Interviewer: The target is Smu12A, from Actinomycetota: MRQHHSGQDRRGGWQQAQQPDAGDAADWFAGRLPEGWFAGDPSVTVDREEIVVIGRLPEPENPETAARASGRVARFREETRSERMHIADEAEARYGRKVAWGLAVGESERILFTHLAVPVMTRLKQPERQVLDTLVDAGVARSRSDALAWSVRLVGEHAEEWLAKLRDAMTAVDDLRAEGPQL

The starting minibinder is: QEELTEEELKKFYESVEKSLEKMSGLPAKEVIEALEKLEKEVEELKKKYGADENPSLKWVERKLKELKEEAKELEDEDDDEIVLAPLKWEWRN

Modelled complex:
């Protein structure tokens, strides 16, 4: 039997083997972004597919209406489009990821200019295919692919309670590790 | 040699999106063959425009290679059809 590192690497590490390291991305963007775009450093989040850069526009002198704020967002998006595309090309070359841009508005709201959806491949047995086909037949989704994405979003909406319980359990594990063994 | 414009790149992305949508429901072997065809199309585009180092084209190549490897991992299973989640590359804005 031939031993091939590339074969094992493709199976066991395929999510990571094809991606450049991006641990310094926040620092790179902090140095690369034109001064004056954002108040302070932007939030830079990296996953396997994307780098998401969320900045905050400088605050206006006076409180502004939602319509005026929306106009400022649209102006920023249009005026920076060419340079954002150049920066995104550089980041793509450096980190192998698409860049999504956005603005933080108010206390907790975010406006993303673009959304990246990447394909995910799987195999479904008949019961799962039947669920997707029912969603398509009912007009909820346009295709099996759309139905799959819709189903994942639905699961995500209902997973928060379980994730909170998981976080609590992880905290308990961390506390136990900090105490050490009692022999 | 012509320059690869934003409009040409957008058309290419839209073509790739449509091709990937058509792959949903196909056997893994047919998906692999279709992905190889798309890989050749990327190479032809790079050659036509002298764009071997274009980040967007390299990104597409990497994603196609990843999908092909994923499809090969599924090839050994009987008769089940491949399902792809939708691809959307909102044009760079």
């Amino acid at each position: 039997m031939r031993q091939h590192h590339s074969g094992q690497d493709r199976r066991g590490g395929w999510q990571q083997a094809q991606q450049p390291d991006a641990g310094d991305a926040a620092d790179w963007f902090a140095g690369r972004l034109p001064e004056g775009w954002f108040a302070g450093d932007p939030s830079v989040t990296v996953d396997r597919e994307e780098i998401v850069v969320i900045g905050r526009l400088p605050e206006p002198e006076n409180p502004e209406t939602a319509a005026r704020a929306s106009g400022r967002v649209a102006r920023f998006r249009e005026e920076t489009r060419s340079e954002r595309m150049h920066i995104a090309d550089e980041a793509e070359a450096r980190y192998g990821r698409k860049v999504a841009w956005g603005l933080a508005v108010g206390e907790s709201e975010r406006i993303l200019f673009t959304h990246l959806a990447v394909p995910v491949m799987t195999r479904l047995k008949q019961p799962e295919r039947q669920v997707l086909d029912t969603l398509v037949d009912a007009g909820v989704a346009r295709s099996r692919s759309d139905a799959l994405a819709w189903s994942v979003r639905l699961v995500g909406e209902h997973a928060e309670e379980w994730l909170a319980k998981l976080r609590d359990a992880m905290t308990a594990v961390d506390d136990l590790r900090a105490e050490g063994p009692q022999l | 040699q012509e320059e690869l414009t934003e409009e040409e790149l957008k058309k290419f992305y839209e073509s790739v999106e449509k091709s990937l949508e058509k792959m949903s429901g196909l056997p893994a072997k047919e998906v692999i063959e279709a992905l190889e065809k798309l890989e050749k199309e990327v190479e032809e585009l790079k050659k036509k425009y002298g764009a071997d180092e274009n980040p967007s084209l390299k990104w597409v190549e990497r994603k196609l290679k990843e999908l092909k490897e994923e499809a090969k991992e599924l090839e050994d299973e009987d008769d089940d059809e491949i399902v792809l989640a939708p691809l959307k590359w909102e044009w760079r804005n």

Designer: Every structure and outcome here comes from a prediction model's judgment of the interface, with nothing measured in a lab.

Interviewer: The first trial makes L84M and A85T in a binder loop. Leu84 lies against target Met121, and Ala85 pairs backbones with target Val120. What happens?

Designer: A large predicted gain, so this becomes the reference. Met84 also reaches target Pro119, while Thr85 keeps the pairing, adds a hydrogen bond to Val120's backbone and meets target Leu148. Both may anchor the loop, though their contributions can't be separated.

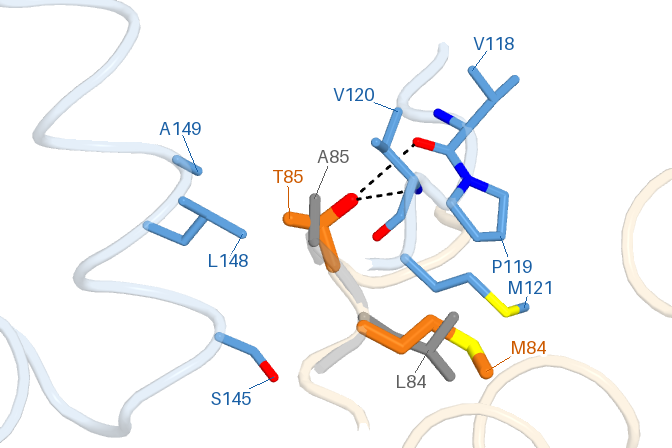
L84M and A85T near target Pro119, Val120, Met121 and Leu148, with old side chains gray, new ones orange and target residues blue. Throughout, dashed lines are the polar contacts of just the one model drawn; the description keeps to bonds found in a majority of the models.

Interviewer: What about K63V with P86Y? Lys63, in the binder's third helix, forms a salt bridge with target Glu49, and Pro86 grazes target Ala117 through Pro119.

Designer: They are expected to reduce affinity sharply. Tyr86 rests on Ala117, but Val63 hardly reaches the target. Losing the charge pair, or proline's stiffening of the loop, could be responsible.

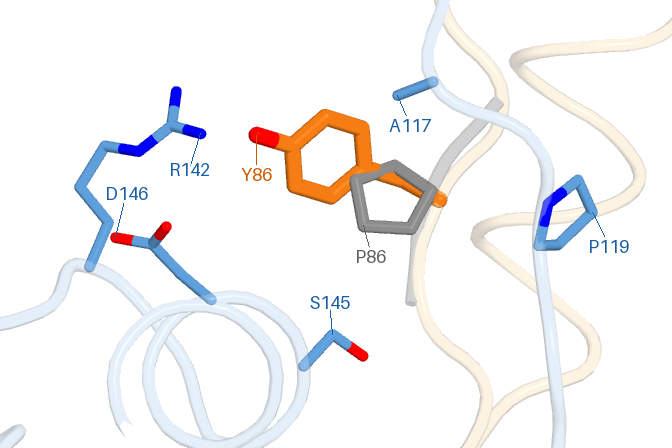
P86Y beside target Ala117, Pro119 and Ser145.

Interviewer: Next come R62H and L67F, in that same helix. Arg62 hydrogen-bonds to target Gln19 and the Gly96 backbone; Leu67 contacts target Pro119 and Met121.

Designer: The pair is predicted to be harmful. Phe67 adds target Val118, but His62 loses both hydrogen bonds, probably because it is too short. Binder Trp59 also gives up contacts.

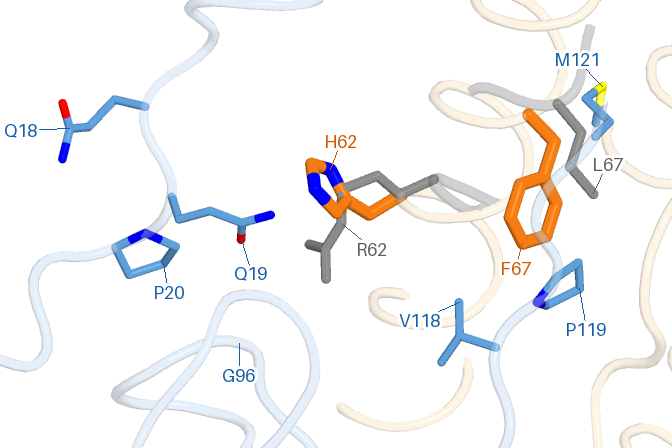
R62H and L67F with target Gln19, Gly96, Val118, Pro119 and Met121.

Interviewer: And E70R with E81V? Glu70 leans on target Met121, and Glu81 forms a salt bridge with target Arg144.

Designer: The predicted loss is large. Arg70 gains a hydrogen bond to Met121's backbone, but Val81 cannot keep the salt bridge. Removing two acids near target arginines may weaken the electrostatic match.

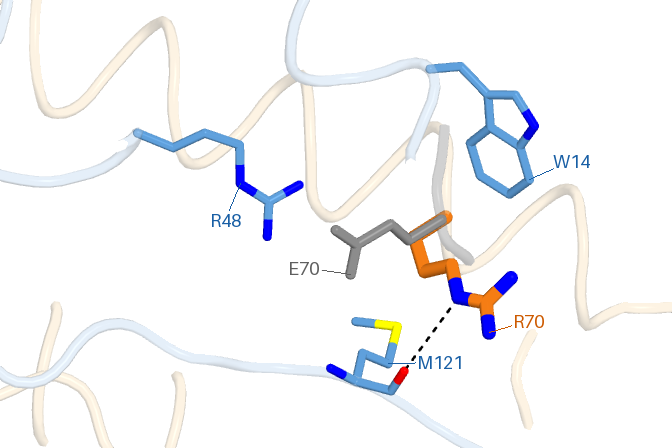
E70R near target Trp14, Arg48 and Met121.

Interviewer: How do P55R and N93E fare? Pro55 sits against target Glu92 and Ala93. The binder's terminal Asn93 touches target Met85 and bonds through its backbone to target Arg77 and Arg81.

Designer: They are expected to reduce affinity. Glu93 makes salt bridges with target Arg77, Arg81 and Arg84, which looks favorable. However, Arg55 loses Ala93 and binder Tyr13 leaves target Lys98, perhaps outweighing them.

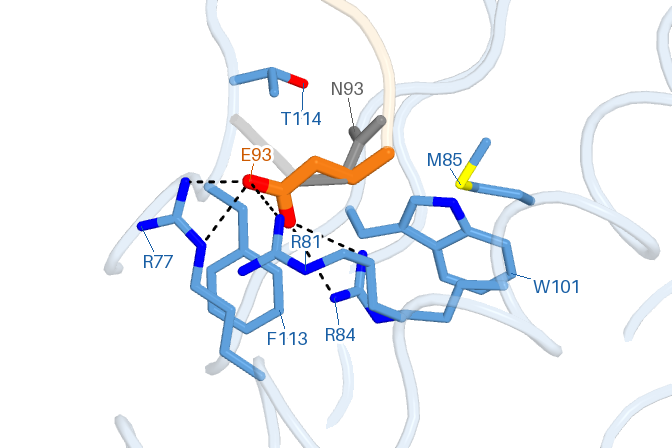
N93E among target Arg77, Arg81 and Arg84.

Interviewer: Now D80E and L87I, both in the long loop. Asp80 touches target Arg123, and Leu87 covers target Val118 and Pro119.

Designer: A predicted loss, conservative as they are. Glu80 still touches Arg123, but Ile87 keeps only Pro119. Branching closer to the backbone may fit this hydrophobic patch less well.

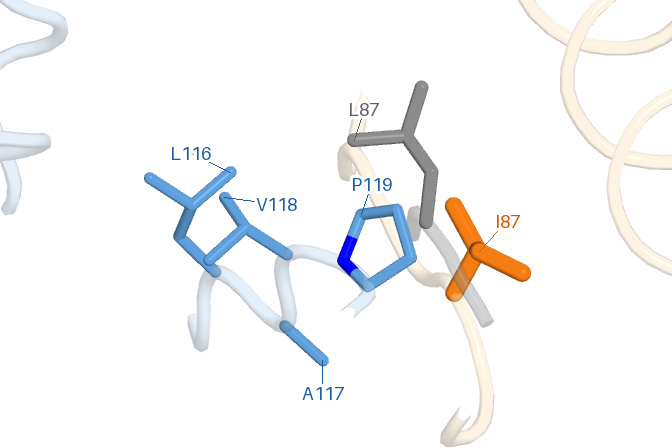
L87I next to target Val118 and Pro119.

Interviewer: What of W59K with R92H? Trp59 hydrogen-bonds to target Glu49's backbone and contacts Arg97, Lys98, Leu116 and Val118. Binder Arg92 bonds through its backbone to target Arg77.

Designer: This is predicted to be very harmful. The model cannot place the binder reliably, so new contacts can't be read. I suspect the missing ring, since lysine offers less surface and brings positive charge toward Arg97 and Lys98.

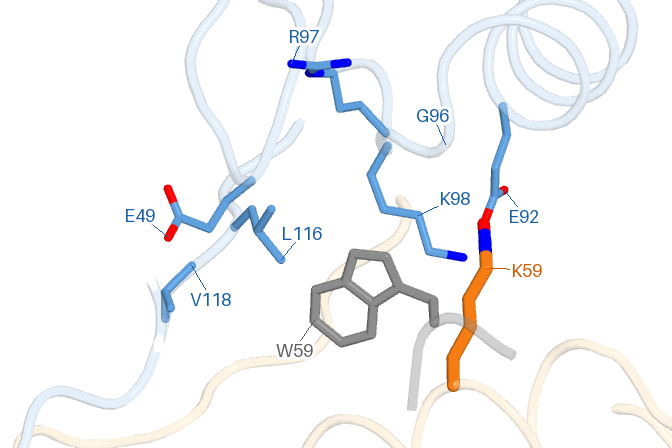
W59K with target Glu49, Arg97, Lys98, Leu116 and Val118.

Interviewer: Then R92L with N93D, at the binder's tail, where both original residues make backbone hydrogen bonds to target Arg77?

Designer: The outcome is a predicted loss. Leu92 settles on target Met85, and Asp93 forms salt bridges with target Arg77, Arg81 and Arg84. Those contacts don't explain the drop, though binder Tyr13 and Trp59 lose some elsewhere.

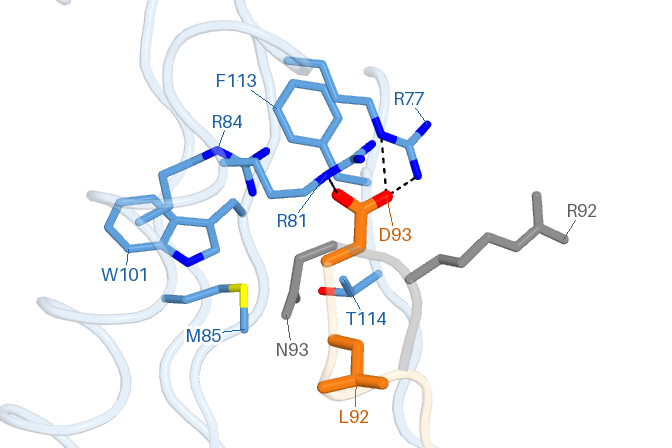
R92L and N93D near target Arg77, Arg81, Arg84 and Met85.

Interviewer: Suppose N93D comes with L20F. Asn93 bonds to target Arg77 and Arg81 as before, and Leu20, in the first helix, only brushes target Pro119.

Designer: That is expected to enhance affinity, and both mutations enter the reference. Phe20's larger ring lies against Pro119, and Asp93 again engages the arginine cluster. Since N93D also appears in a losing pair, the difference probably comes from adding Phe20, keeping Arg92, or both.

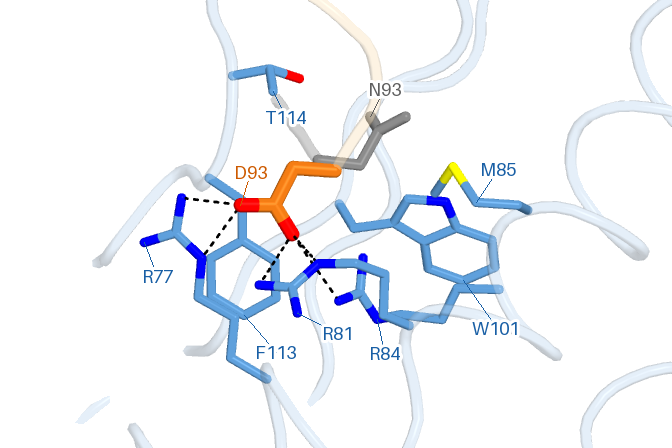
N93D facing target Arg77, Arg81 and Arg84.

Interviewer: What do E66D and I82T do? Glu66 has a salt bridge to target Arg48, and Ile82 rests on target Met121.

Designer: They bring a large predicted loss. Asp66 keeps the charge but has no stable target contact, apparently lacking the reach. Thr82 still meets Met121, though with less hydrophobic surface.

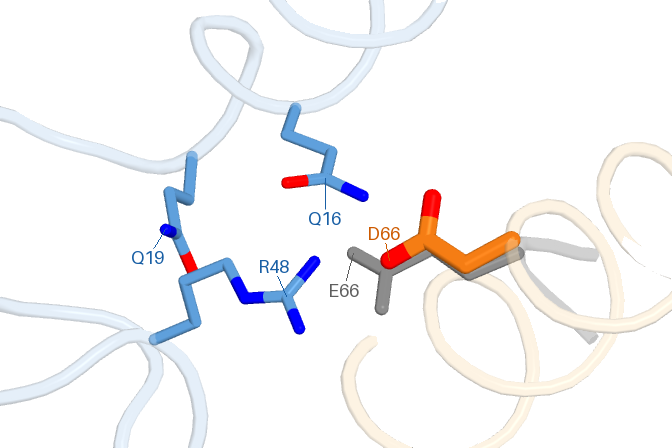
E66D near target Gln19 and Arg48.

Interviewer: Take R62L and T85I. Arg62 touches target Gln19 and bonds to the Gly96 backbone; Thr85 hydrogen-bonds to target Val120 and touches Leu148.

Designer: Predicted affinity falls steeply. Leu62 retains Gln19, and Ile85 keeps the backbone pairing while adding target Ala149. Yet each loses a side-chain hydrogen bond to the target's backbone, which hydrophobic contact seemingly cannot replace.

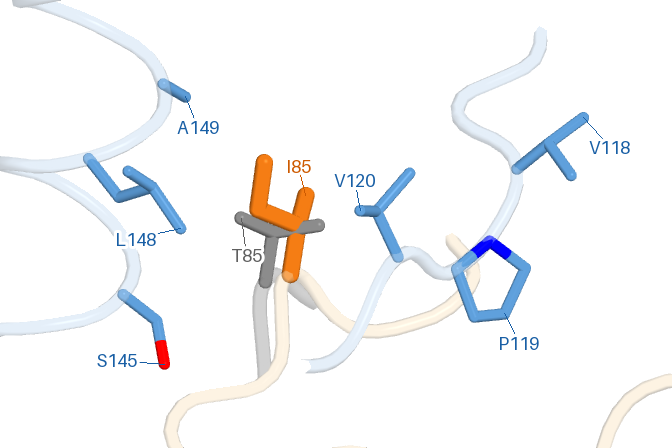
T85I beside target Val120, Leu148 and Ala149.

Interviewer: And A71E with E90Q? Ala71 sits on target Met121, while Glu90 touches target Thr114 and hydrogen-bonds to His115's backbone and side chain.

Designer: These are predicted to be strongly harmful. Glu71 gains a salt bridge with target Arg123, but binder Leu74 loses Met121, and Gln90 holds His115 less fully. A charge beside Met121 may disrupt the hydrophobic packing.

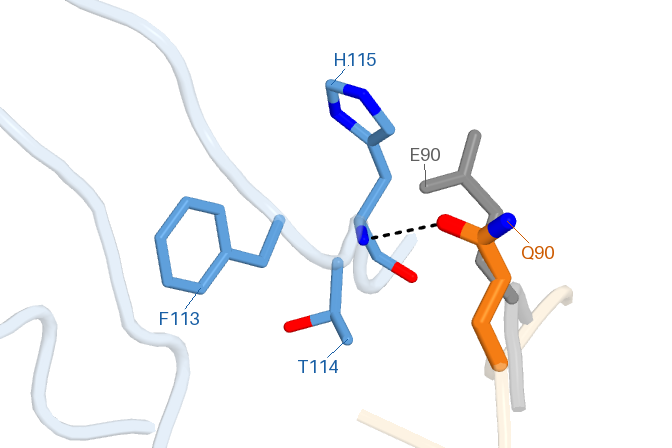
E90Q alongside target Phe113, Thr114 and His115.

Interviewer: How about I82L and W89Y? In the loop, Ile82 contacts target Met121, and Trp89 contacts target Leu116.

Designer: They are predicted to be helpful and are carried into the reference. Both keep their partners, with Leu82 adding target Arg123 and Tyr89 adding target Lys98. Similar chemistry in a better-fitting shape is a plausible reason.

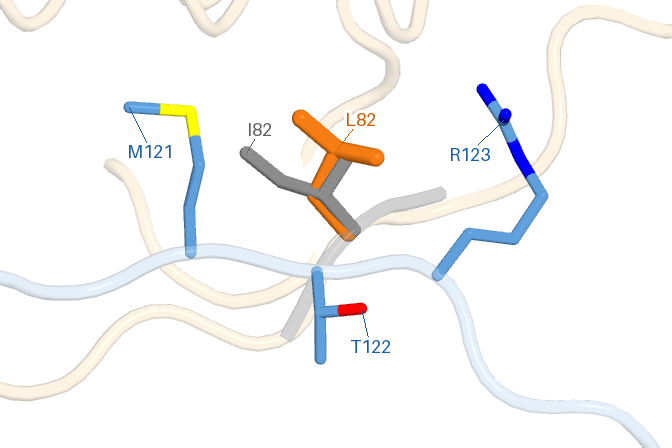
I82L against target Met121, Thr122 and Arg123.

Interviewer: Next, P55A and E90I. Pro55 touches target Glu92 and Ala93; Glu90 lies along target Thr114 and His115, bonding to the latter's backbone.

Designer: A predicted loss follows. Ala55 retains only Glu92, and Ile90 leaves its partners, merely skimming target Lys98 and Leu116. Without a polar side chain there, the tail may be less well anchored.

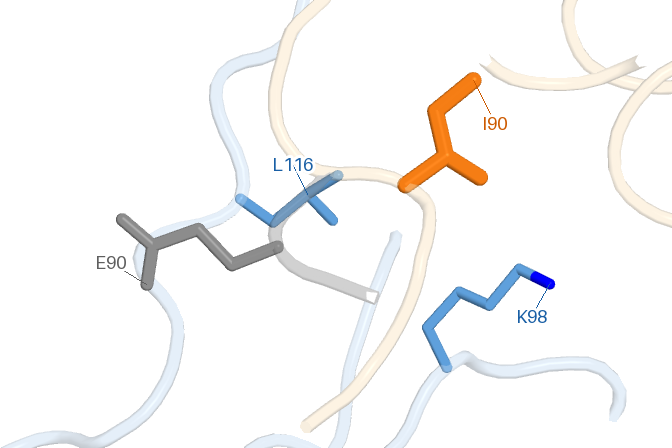
E90I near target Lys98 and Leu116, with the old binder overlaid on the new pose.

Interviewer: What happens with M84L and T85L? Met84 contacts target Pro119, Met121 and Ser145, and Thr85 bonds to the backbone of target Val118 and Val120.

Designer: Affinity is expected to drop greatly. Leu84 keeps only Met121, and Leu85 loses even the backbone pairing. Since the starting design holds that pairing with Leu84 and Ala85, the bulk of Leu85 is the likelier cause.

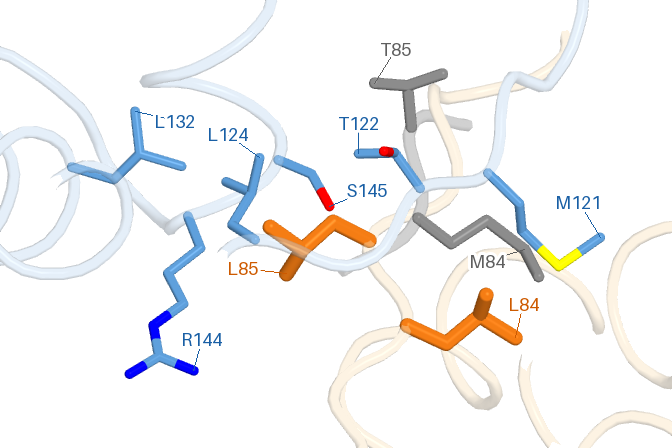
M84L and T85L near target Met121 and Ser145, with the old binder overlaid on the new pose.

Interviewer: And L74F with E90N? Leu74 touches target Met121 and Thr122, with a backbone bond to Arg123. Glu90 again starts on target Thr114 and His115.

Designer: The combination is predicted to be harmful. Phe74 adds packing against Arg123, but binder Leu82 loses Met121, perhaps through crowding. Asn90 pairs backbones with His115 but loses its side-chain bond there, possibly being too short.

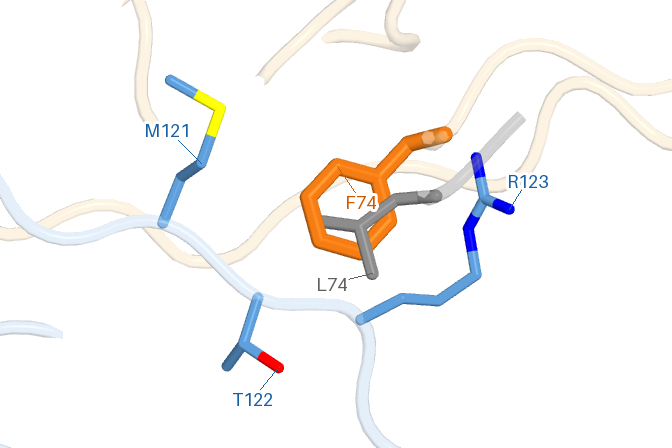
L74F by target Met121, Thr122 and Arg123.

Interviewer: Consider W59V and K88M. Trp59 spans target Glu49, Lys98, Leu116 and Val118, and Lys88 pairs backbones with target Ala117.

Designer: That gives a large predicted loss. Met88 preserves the pairing and adds side-chain contact, whereas Val59 reaches only target Gly96 and Lys98. As with lysine, the site seems to miss tryptophan's broad ring.

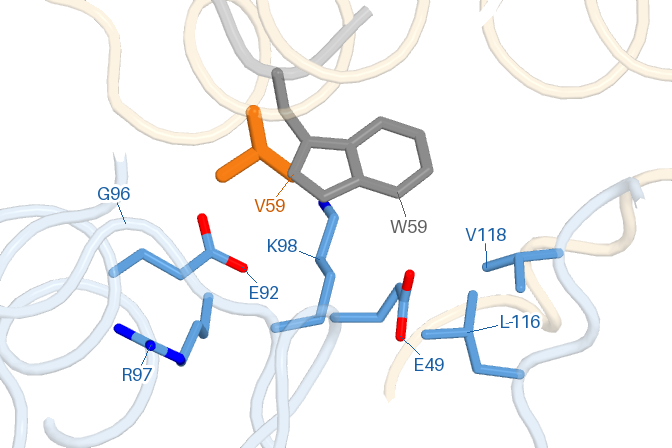
W59V with target Glu49, Gly96, Lys98, Leu116 and Val118.

Interviewer: Which design is best overall?

Designer: The one carrying L20F, I82L, L84M, A85T, W89Y and N93D, a large predicted gain over the start, with a confidently modelled interface: QEELTEEELKKFYESVEKSFEKMSGLPAKEVIEALEKLEKEVEELKKKYGADENPSLKWVERKLKELKEEAKELEDEDDDELVMTPLKYEWRD

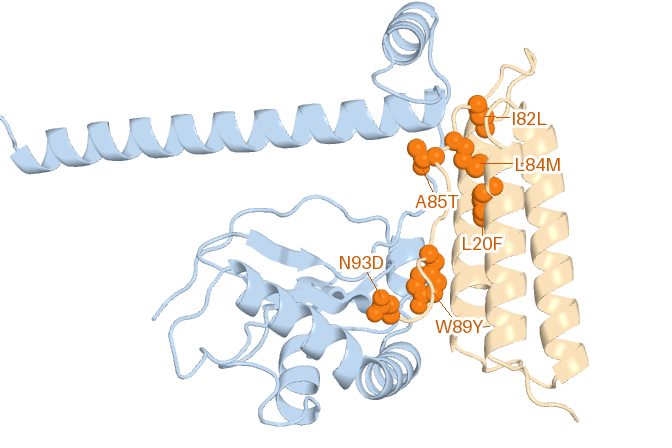
The final complex, with the target pale blue, the binder pale orange and the changed side chains as orange spheres.

Interviewer: So what does this target want from a binder?

Designer: Because mutations come in pairs, single-position lessons are inferences. The predictions favor a loop that pairs backbones with target Ala117, Val120 and Thr122, with a small hydrogen-bonding threonine at binder position 85. Around target Pro119 and Met121, they favor hydrophobic binder residues: Phe20, Leu67, Ala71, Leu74, Leu82, Met84 and Leu87. The binder's aromatic Trp59 and Tyr89 cover target Lys98 and Leu116.

Polar positions need reach and suitable charge: binder Arg62 for target Gly96, Lys63 for Glu49, Glu81 for Arg144, Glu90 for His115, and Asp93 for the arginine cluster. The predictions disfavor replacing the binder's Trp59 or prolines, putting a bulky hydrophobic residue at 85, shortening Glu66, and trading hydrogen bonds or salt bridges for hydrophobic contact.